# Recognition of a bacterial plasmid stabilisation protein by a nanobody

The target is a bacterial plasmid stabilisation system protein. Its site combines strands bearing acidic and hydrophobic side chains with helices bearing hydrophobic, polar and charged ones. The binder is a 123-residue nanobody, with recognition loops CDR1, CDR2 and CDR3.

Target sequence: MYLVELMPKAIKDLKNIPKPQARKIVDKIQVLENGLTGNIKKLTNFSPEYRLRIGNYRVLFEIEDHTILIYRVLHRKTAYTQR

Starting nanobody: QVQLQESGGGLVQAGGSLRLSCTTSGRSRFPFAISWFRQAPGEEREFVGAIEDIFGNTYYADSVKGRFTISRDNAKNTFYLQMNSLKTEDTAVYYCAAIIRLNYDPEKDPNYWGQGTQVTVSS

All structures and binding effects described here are computed rather than observed. Numbering is sequential along each chain and follows no antibody scheme.

Initially, CDR1 touches target Ile11, CDR2 lies against helical residues including Leu14 and Val26, and CDR3 reaches from the strand around Glu5 to helical Glu33. Each mutant is made from, and compared with, the working design, meaning the best so far.

## 1. I54W and N103R

If I54W and N103R are made, binding is likely to be far poorer. Beforehand, CDR2 Ile54 rests against target Ile11 and Leu14, and CDR3 Asn103 hydrogen-bonds to target Glu33. The mutant cannot be placed reliably on the target. Crowding by the larger side chains is plausible, but neither can be singled out.

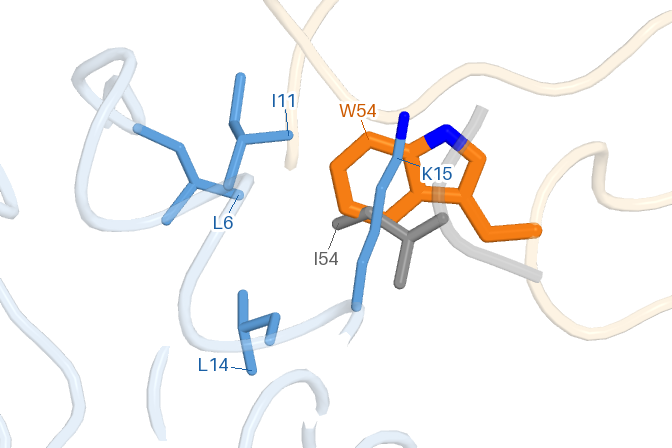
I54W beside target Ile11 and Leu14, with the old side chain gray, the new one orange and target residues blue. These views use one predicted model apiece and draw its polar contacts as dashes; the discussion ignores those that don't recur across predictions.

## 2. F32L and D53E

The F32L/D53E mutant's engagement with the target likely intensifies. In CDR1, Leu32 settles against target Leu6 and Ile11, which phenylalanine only grazes, suggesting a better hydrophobic fit. In CDR2, the longer Glu53 preserves the salt bridge to target Lys15. Binder Glu52 loses its bridge to target Arg23, and binder Ile54 leaves target Ile11. Both mutations are carried forward, their separate contributions unresolved.

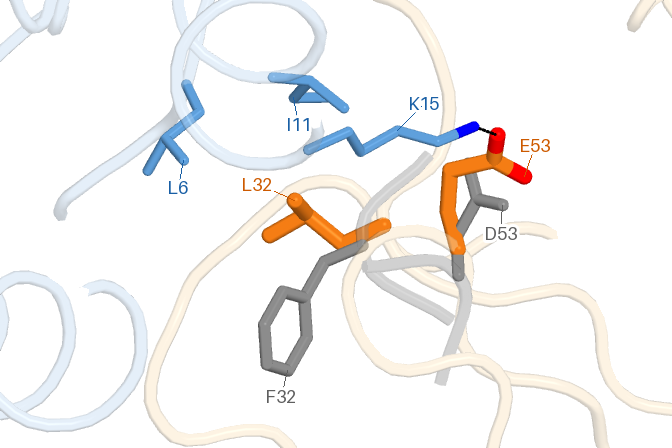
F32L and D53E with target Leu6, Ile11 and Lys15.

## 3. F30W

With F30W on the binder, predicted binding rises. CDR1 Phe30 touches target Pro8 and Ile11, whereas tryptophan retains only Pro8, so the contacts do not explain the gain. Trp30 joins the working design.

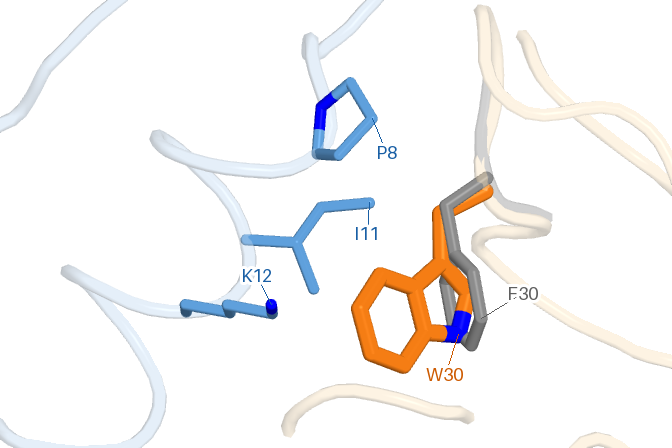
F30W near target Pro8, Ile11 and Lys12.

## 4. I100V

If I100V is made, the nanobody is expected to bind worse. CDR3 Ile100 lies against target Glu5, while valine, one carbon smaller, only skims the strand. That lost contact may matter in this setting, and isoleucine stays.

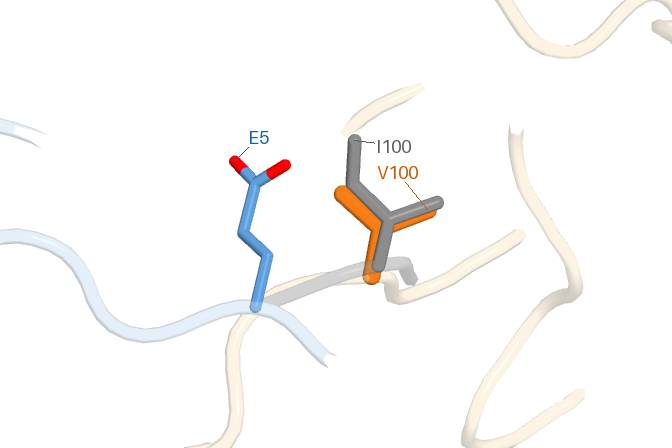
I100V beside target Glu5.

## 5. S28T

Taken on its own, S28T appears neutral for predicted binding. Both side chains at this CDR1 position merely brush target Met7 and Pro8, apparently leaving the extra methyl group little to do. Serine is retained.

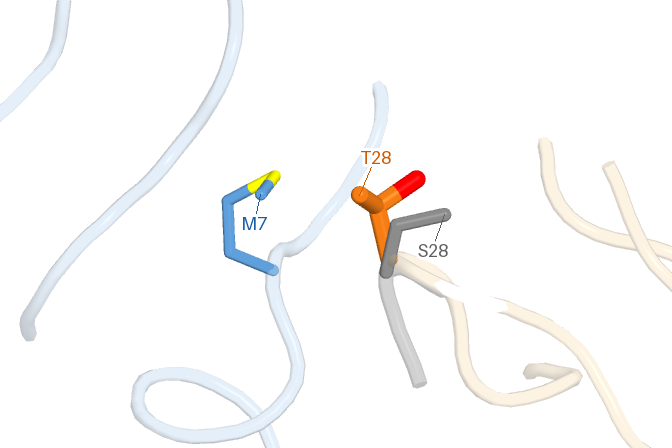
S28T near target Met7.

## 6. W30G and I100T

Adding W30G and I100T should make modelled binding tighter. CDR1 Gly30 trades ring contact with target Pro8 for a backbone-to-backbone hydrogen bond with target Leu6. CDR3 Thr100 hydrogen-bonds to target Glu5, where isoleucine only packs, and binder Arg29 gains contact with target Glu5 and Leu69. Glycine's small size and flexibility may let CDR1 approach the strand. Both mutations enter the working design.

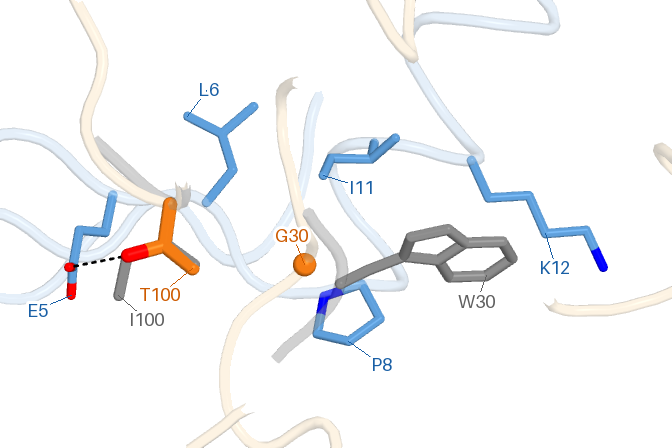
W30G and I100T with target Glu5, Leu6 and Pro8.

## 7. G30F and T100H

If G30F and T100H are made, binding is likely to be much poorer. Binder Phe30 meets target Pro8 but lacks the backbone bond to Leu6, and binder His100 touches target Glu5 without threonine's hydrogen bond. Binder Arg29 and Arg101 also lose packing on the strands. Together, the rings may hold the loops away, and neither is kept.

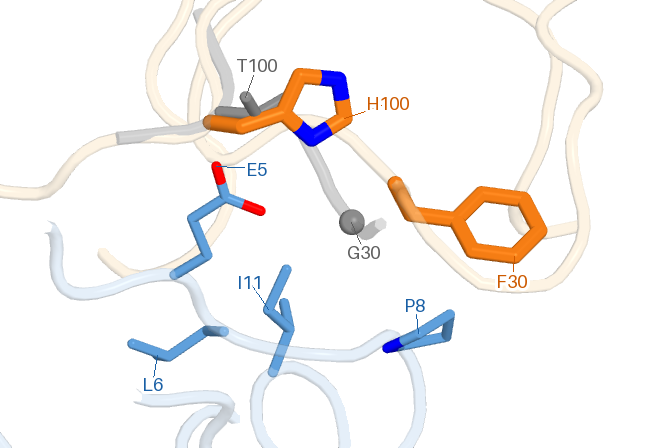
G30F and T100H with target Glu5, Leu6 and Pro8.

## 8. L102W

The L102W mutant's predicted engagement remains steady. CDR3 Leu102 contacts target Val4, Ile29 and Gln30, and its backbone hydrogen-bonds to that of Val4. Tryptophan gives up Val4 but reaches target Leu6 and Val26, while several contacts elsewhere lapse, including binder Thr100's hydrogen bond. Gains and losses may cancel, and leucine stays.

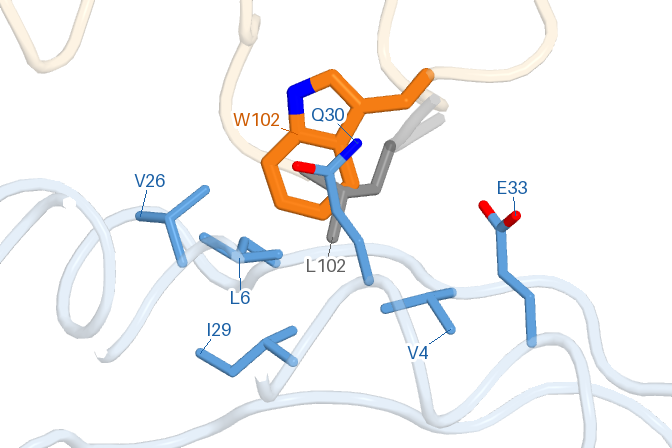
L102W among target Val4, Leu6, Val26, Ile29 and Gln30.

## 9. L102H

With L102H on the binder, predicted binding falls far below that of the working design. Histidine keeps the backbone bond to target Val4 and adds a hydrogen bond to the backbone of Val26, but leaves Ile29. Binder Leu32 also loses target Ile11. Burying a polar ring in this largely hydrophobic patch probably costs more than the new bond repays.

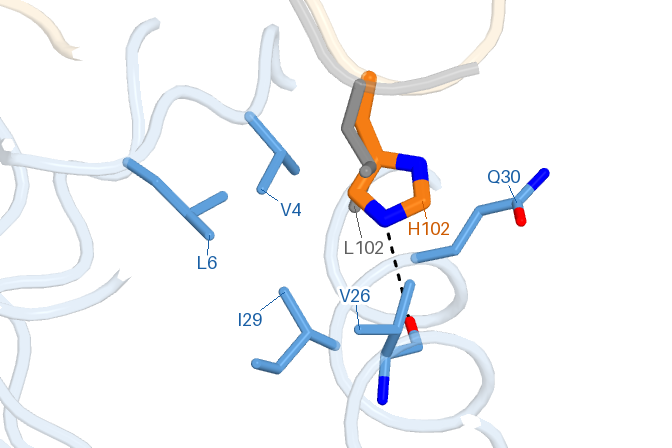
L102H among target Val4, Val26, Ile29 and Gln30.

## 10. E52D and L102F

If E52D and L102F are made, the nanobody is predicted to bind worse. Neither acid at CDR2 position 52 has a lasting target contact. Binder Phe102 keeps leucine's contacts and adds target Leu6 and Val26, although binder Leu32 loses target Ile11. The contacts do not clearly explain the decline, and either mutation could contribute.

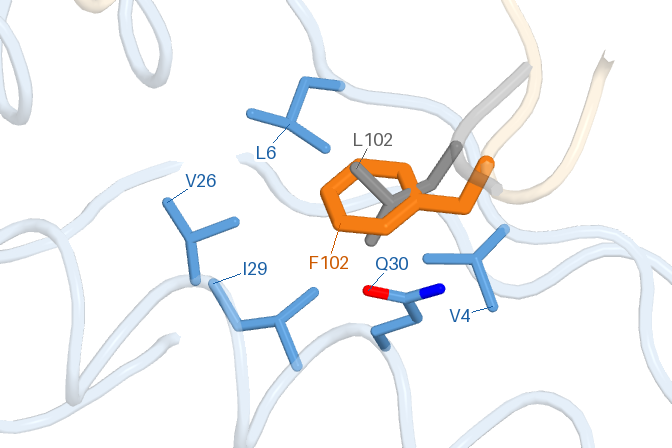
L102F among target Val4, Leu6, Val26, Ile29 and Gln30.

## 11. P31L

By itself, P31L appears to leave computed binding unchanged. Both residues at this CDR1 position only graze target Ile11. Binder Ile54 gains target Ile11 as binder Leu32 loses target Leu6, possibly an even exchange. Proline remains.

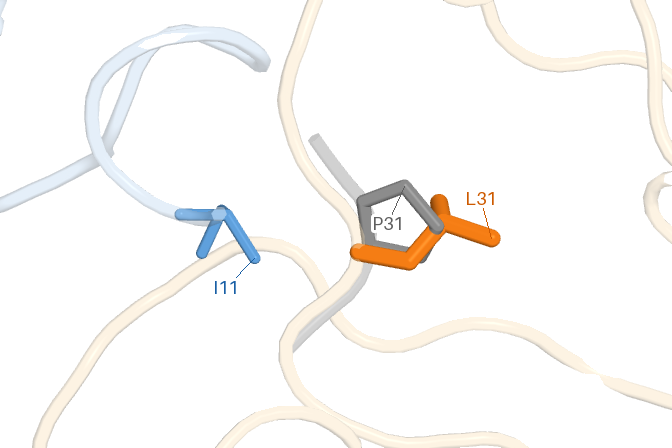
P31L beside target Ile11.

## 12. R29I and E52R

Adding R29I and E52R should make little difference to predicted binding. CDR1 Ile29 still touches target Glu5 but forfeits arginine's salt bridges to target Glu5 and Glu64 and its contact with Leu69. Binder Arg52, like glutamate, finds no steady partner. The bridges may be dispensable, or the second mutation may compensate. The pair is not adopted.

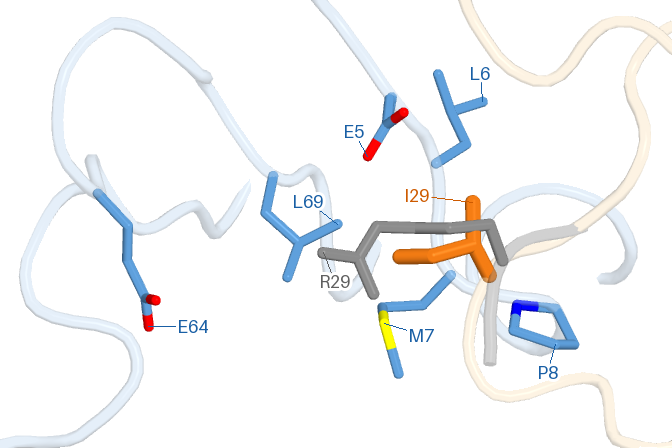
R29I with target Glu5, Glu64 and Leu69.

## 13. T100Y and R101N

If T100Y and R101N are made, binding is likely to be far poorer. Beforehand, CDR3 holds target Glu5 through Thr100's hydrogen bond and a salt bridge from Arg101, which also lies against target Leu3. The replacements scarcely reach the strand, and binder Gly30 loses its backbone bond. A new bridge from binder Arg27 to target Glu5 seems insufficient compensation.

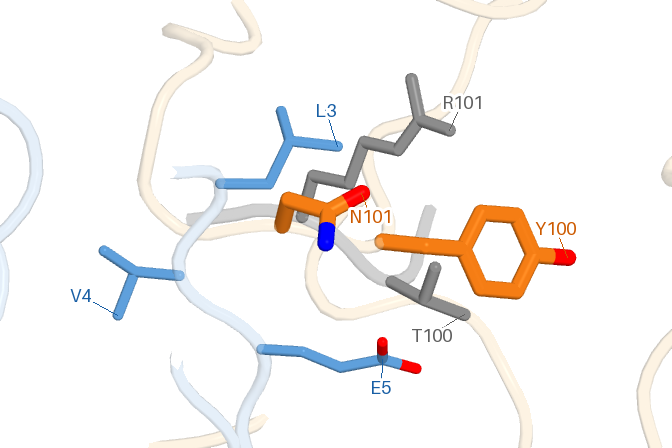
T100Y and R101N along target Leu3, Val4 and Glu5.

## 14. R29D

The R29D mutant's engagement likely fades sharply. Binder Asp29 touches target Pro8 instead of Glu5, Glu64 and Leu69, and binder Gly30 loses its bond to target Leu6. Since isoleucine is tolerated here alongside E52R, repulsion from the target's glutamates is a more plausible cause than the missing salt bridges alone.

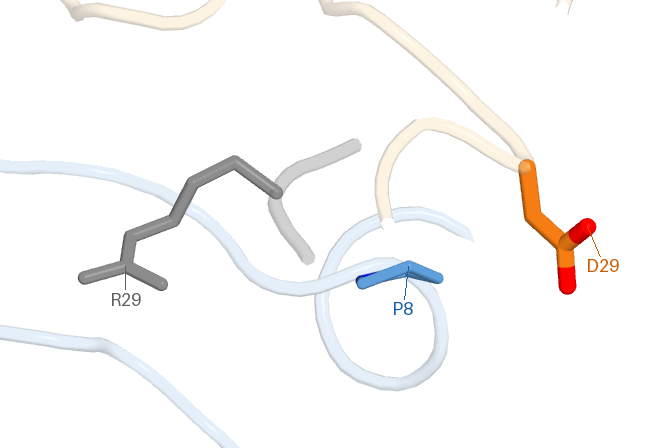
R29D near target Pro8, with the old binder laid onto the new pose.

## 15. F55Q

With F55Q on the binder, predicted binding drops steeply. CDR2 Phe55 covers target Ala22, Arg23 and Val26. Glutamine preserves the backbone hydrogen bond to target Lys19 but none of that packing, suggesting that this helical surface needs a broad nonpolar partner.

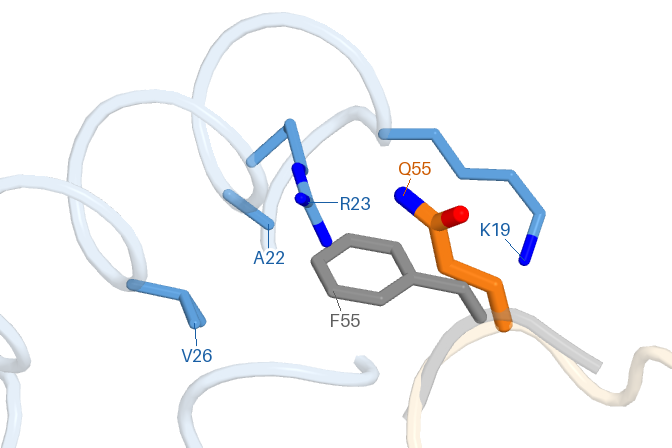
F55Q with target Lys19, Ala22, Arg23 and Val26.

## 16. L102T and N103Y

If L102T and N103Y are made, the nanobody is expected to bind less well. Binder Thr102 keeps its backbone bond and hydrogen-bonds to target Glu33, but loses Ile29. Binder Tyr103 retains target Gln30 while surrendering asparagine's bond to Glu33, and binder Leu32 leaves target Leu6. Reduced hydrophobic contact may underlie the pair's decline.

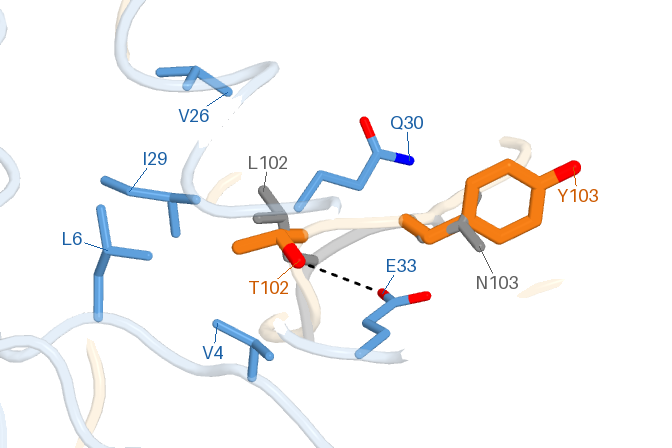
L102T and N103Y with target Val4, Ile29, Gln30 and Glu33.

## 17. I54F and N111S

Taken together, I54F and N111S appear to disfavor modelled binding strongly. Binder Phe54 extends beyond target Leu14 to Leu6 and Ile11, but its neighbor Phe55 loses target Lys19, Ala22 and Val26. CDR3 Ser111 gives up only a glancing contact with target Glu5. Displacement of Phe55 by the added ring is plausible, though the mutations are not tested separately.

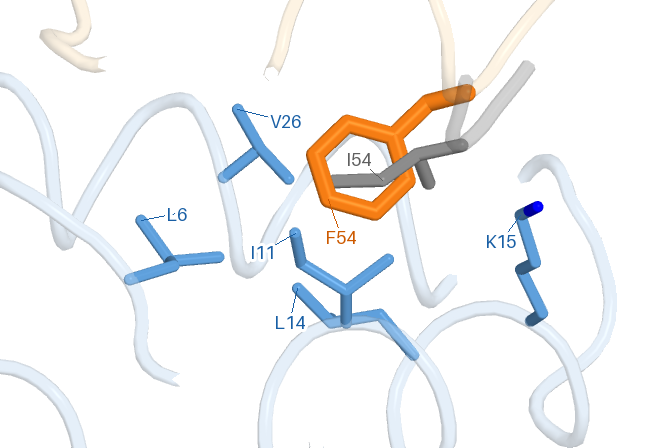
I54F among target Leu6, Ile11, Leu14 and Val26.

## 18. T100V

Adding T100V should leave predicted binding about the same. Valine, similar in shape to threonine, replaces the hydrogen bond to target Glu5 with packing, so the hydroxyl seems optional. This mutant differs from the less favorable mutant 4 only in having Gly30 for Trp30, which points to glycine as the main source of mutant 6's gain. Threonine stays.

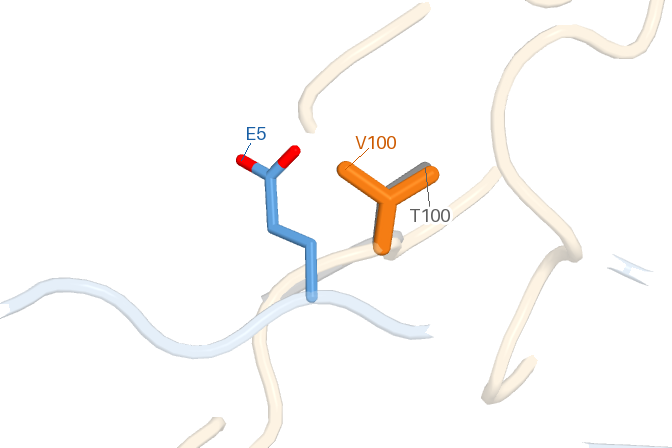
T100V beside target Glu5.

## What the target favors

The best design is mutant 6, which carries F30G, F32L, D53E and I100T relative to the start. It is predicted to bind far better, with a confidently modelled interface.

Final nanobody: QVQLQESGGGLVQAGGSLRLSCTTSGRSRGPLAISWFRQAPGEEREFVGAIEEIFGNTYYADSVKGRFTISRDNAKNTFYLQMNSLKTEDTAVYYCAAITRLNYDPEKDPNYWGQGTQVTVSS

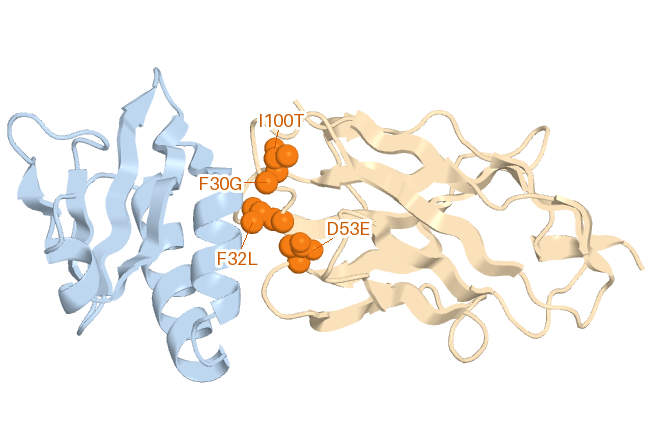
The final complex, with the target pale blue, the binder pale orange and side chains that differ from the start as orange spheres.

Along the target's strand, the predictions favor backbone hydrogen bonds from binder Gly30 and Leu102. Around target Glu5, they favor compact threonine or valine at binder position 100 when Gly30 is present, with arginines at 29 and 101, although Arg29 may be replaceable.

Toward the helices, they favor hydrophobic binder residues: Leu32, Ile54, aromatic Phe55, and leucine or tryptophan at 102. Binder Glu53 and Asn103 supply polar partners for target Lys15 and Glu33.

The clearest changes to avoid in the binder are an acid at 29, glutamine at 55 and histidine at 102. Rings at 54 and 100 also fare badly, though only paired mutations test them. Extra contacts alone do not ensure better predicted binding, particularly when neighboring residues lose theirs.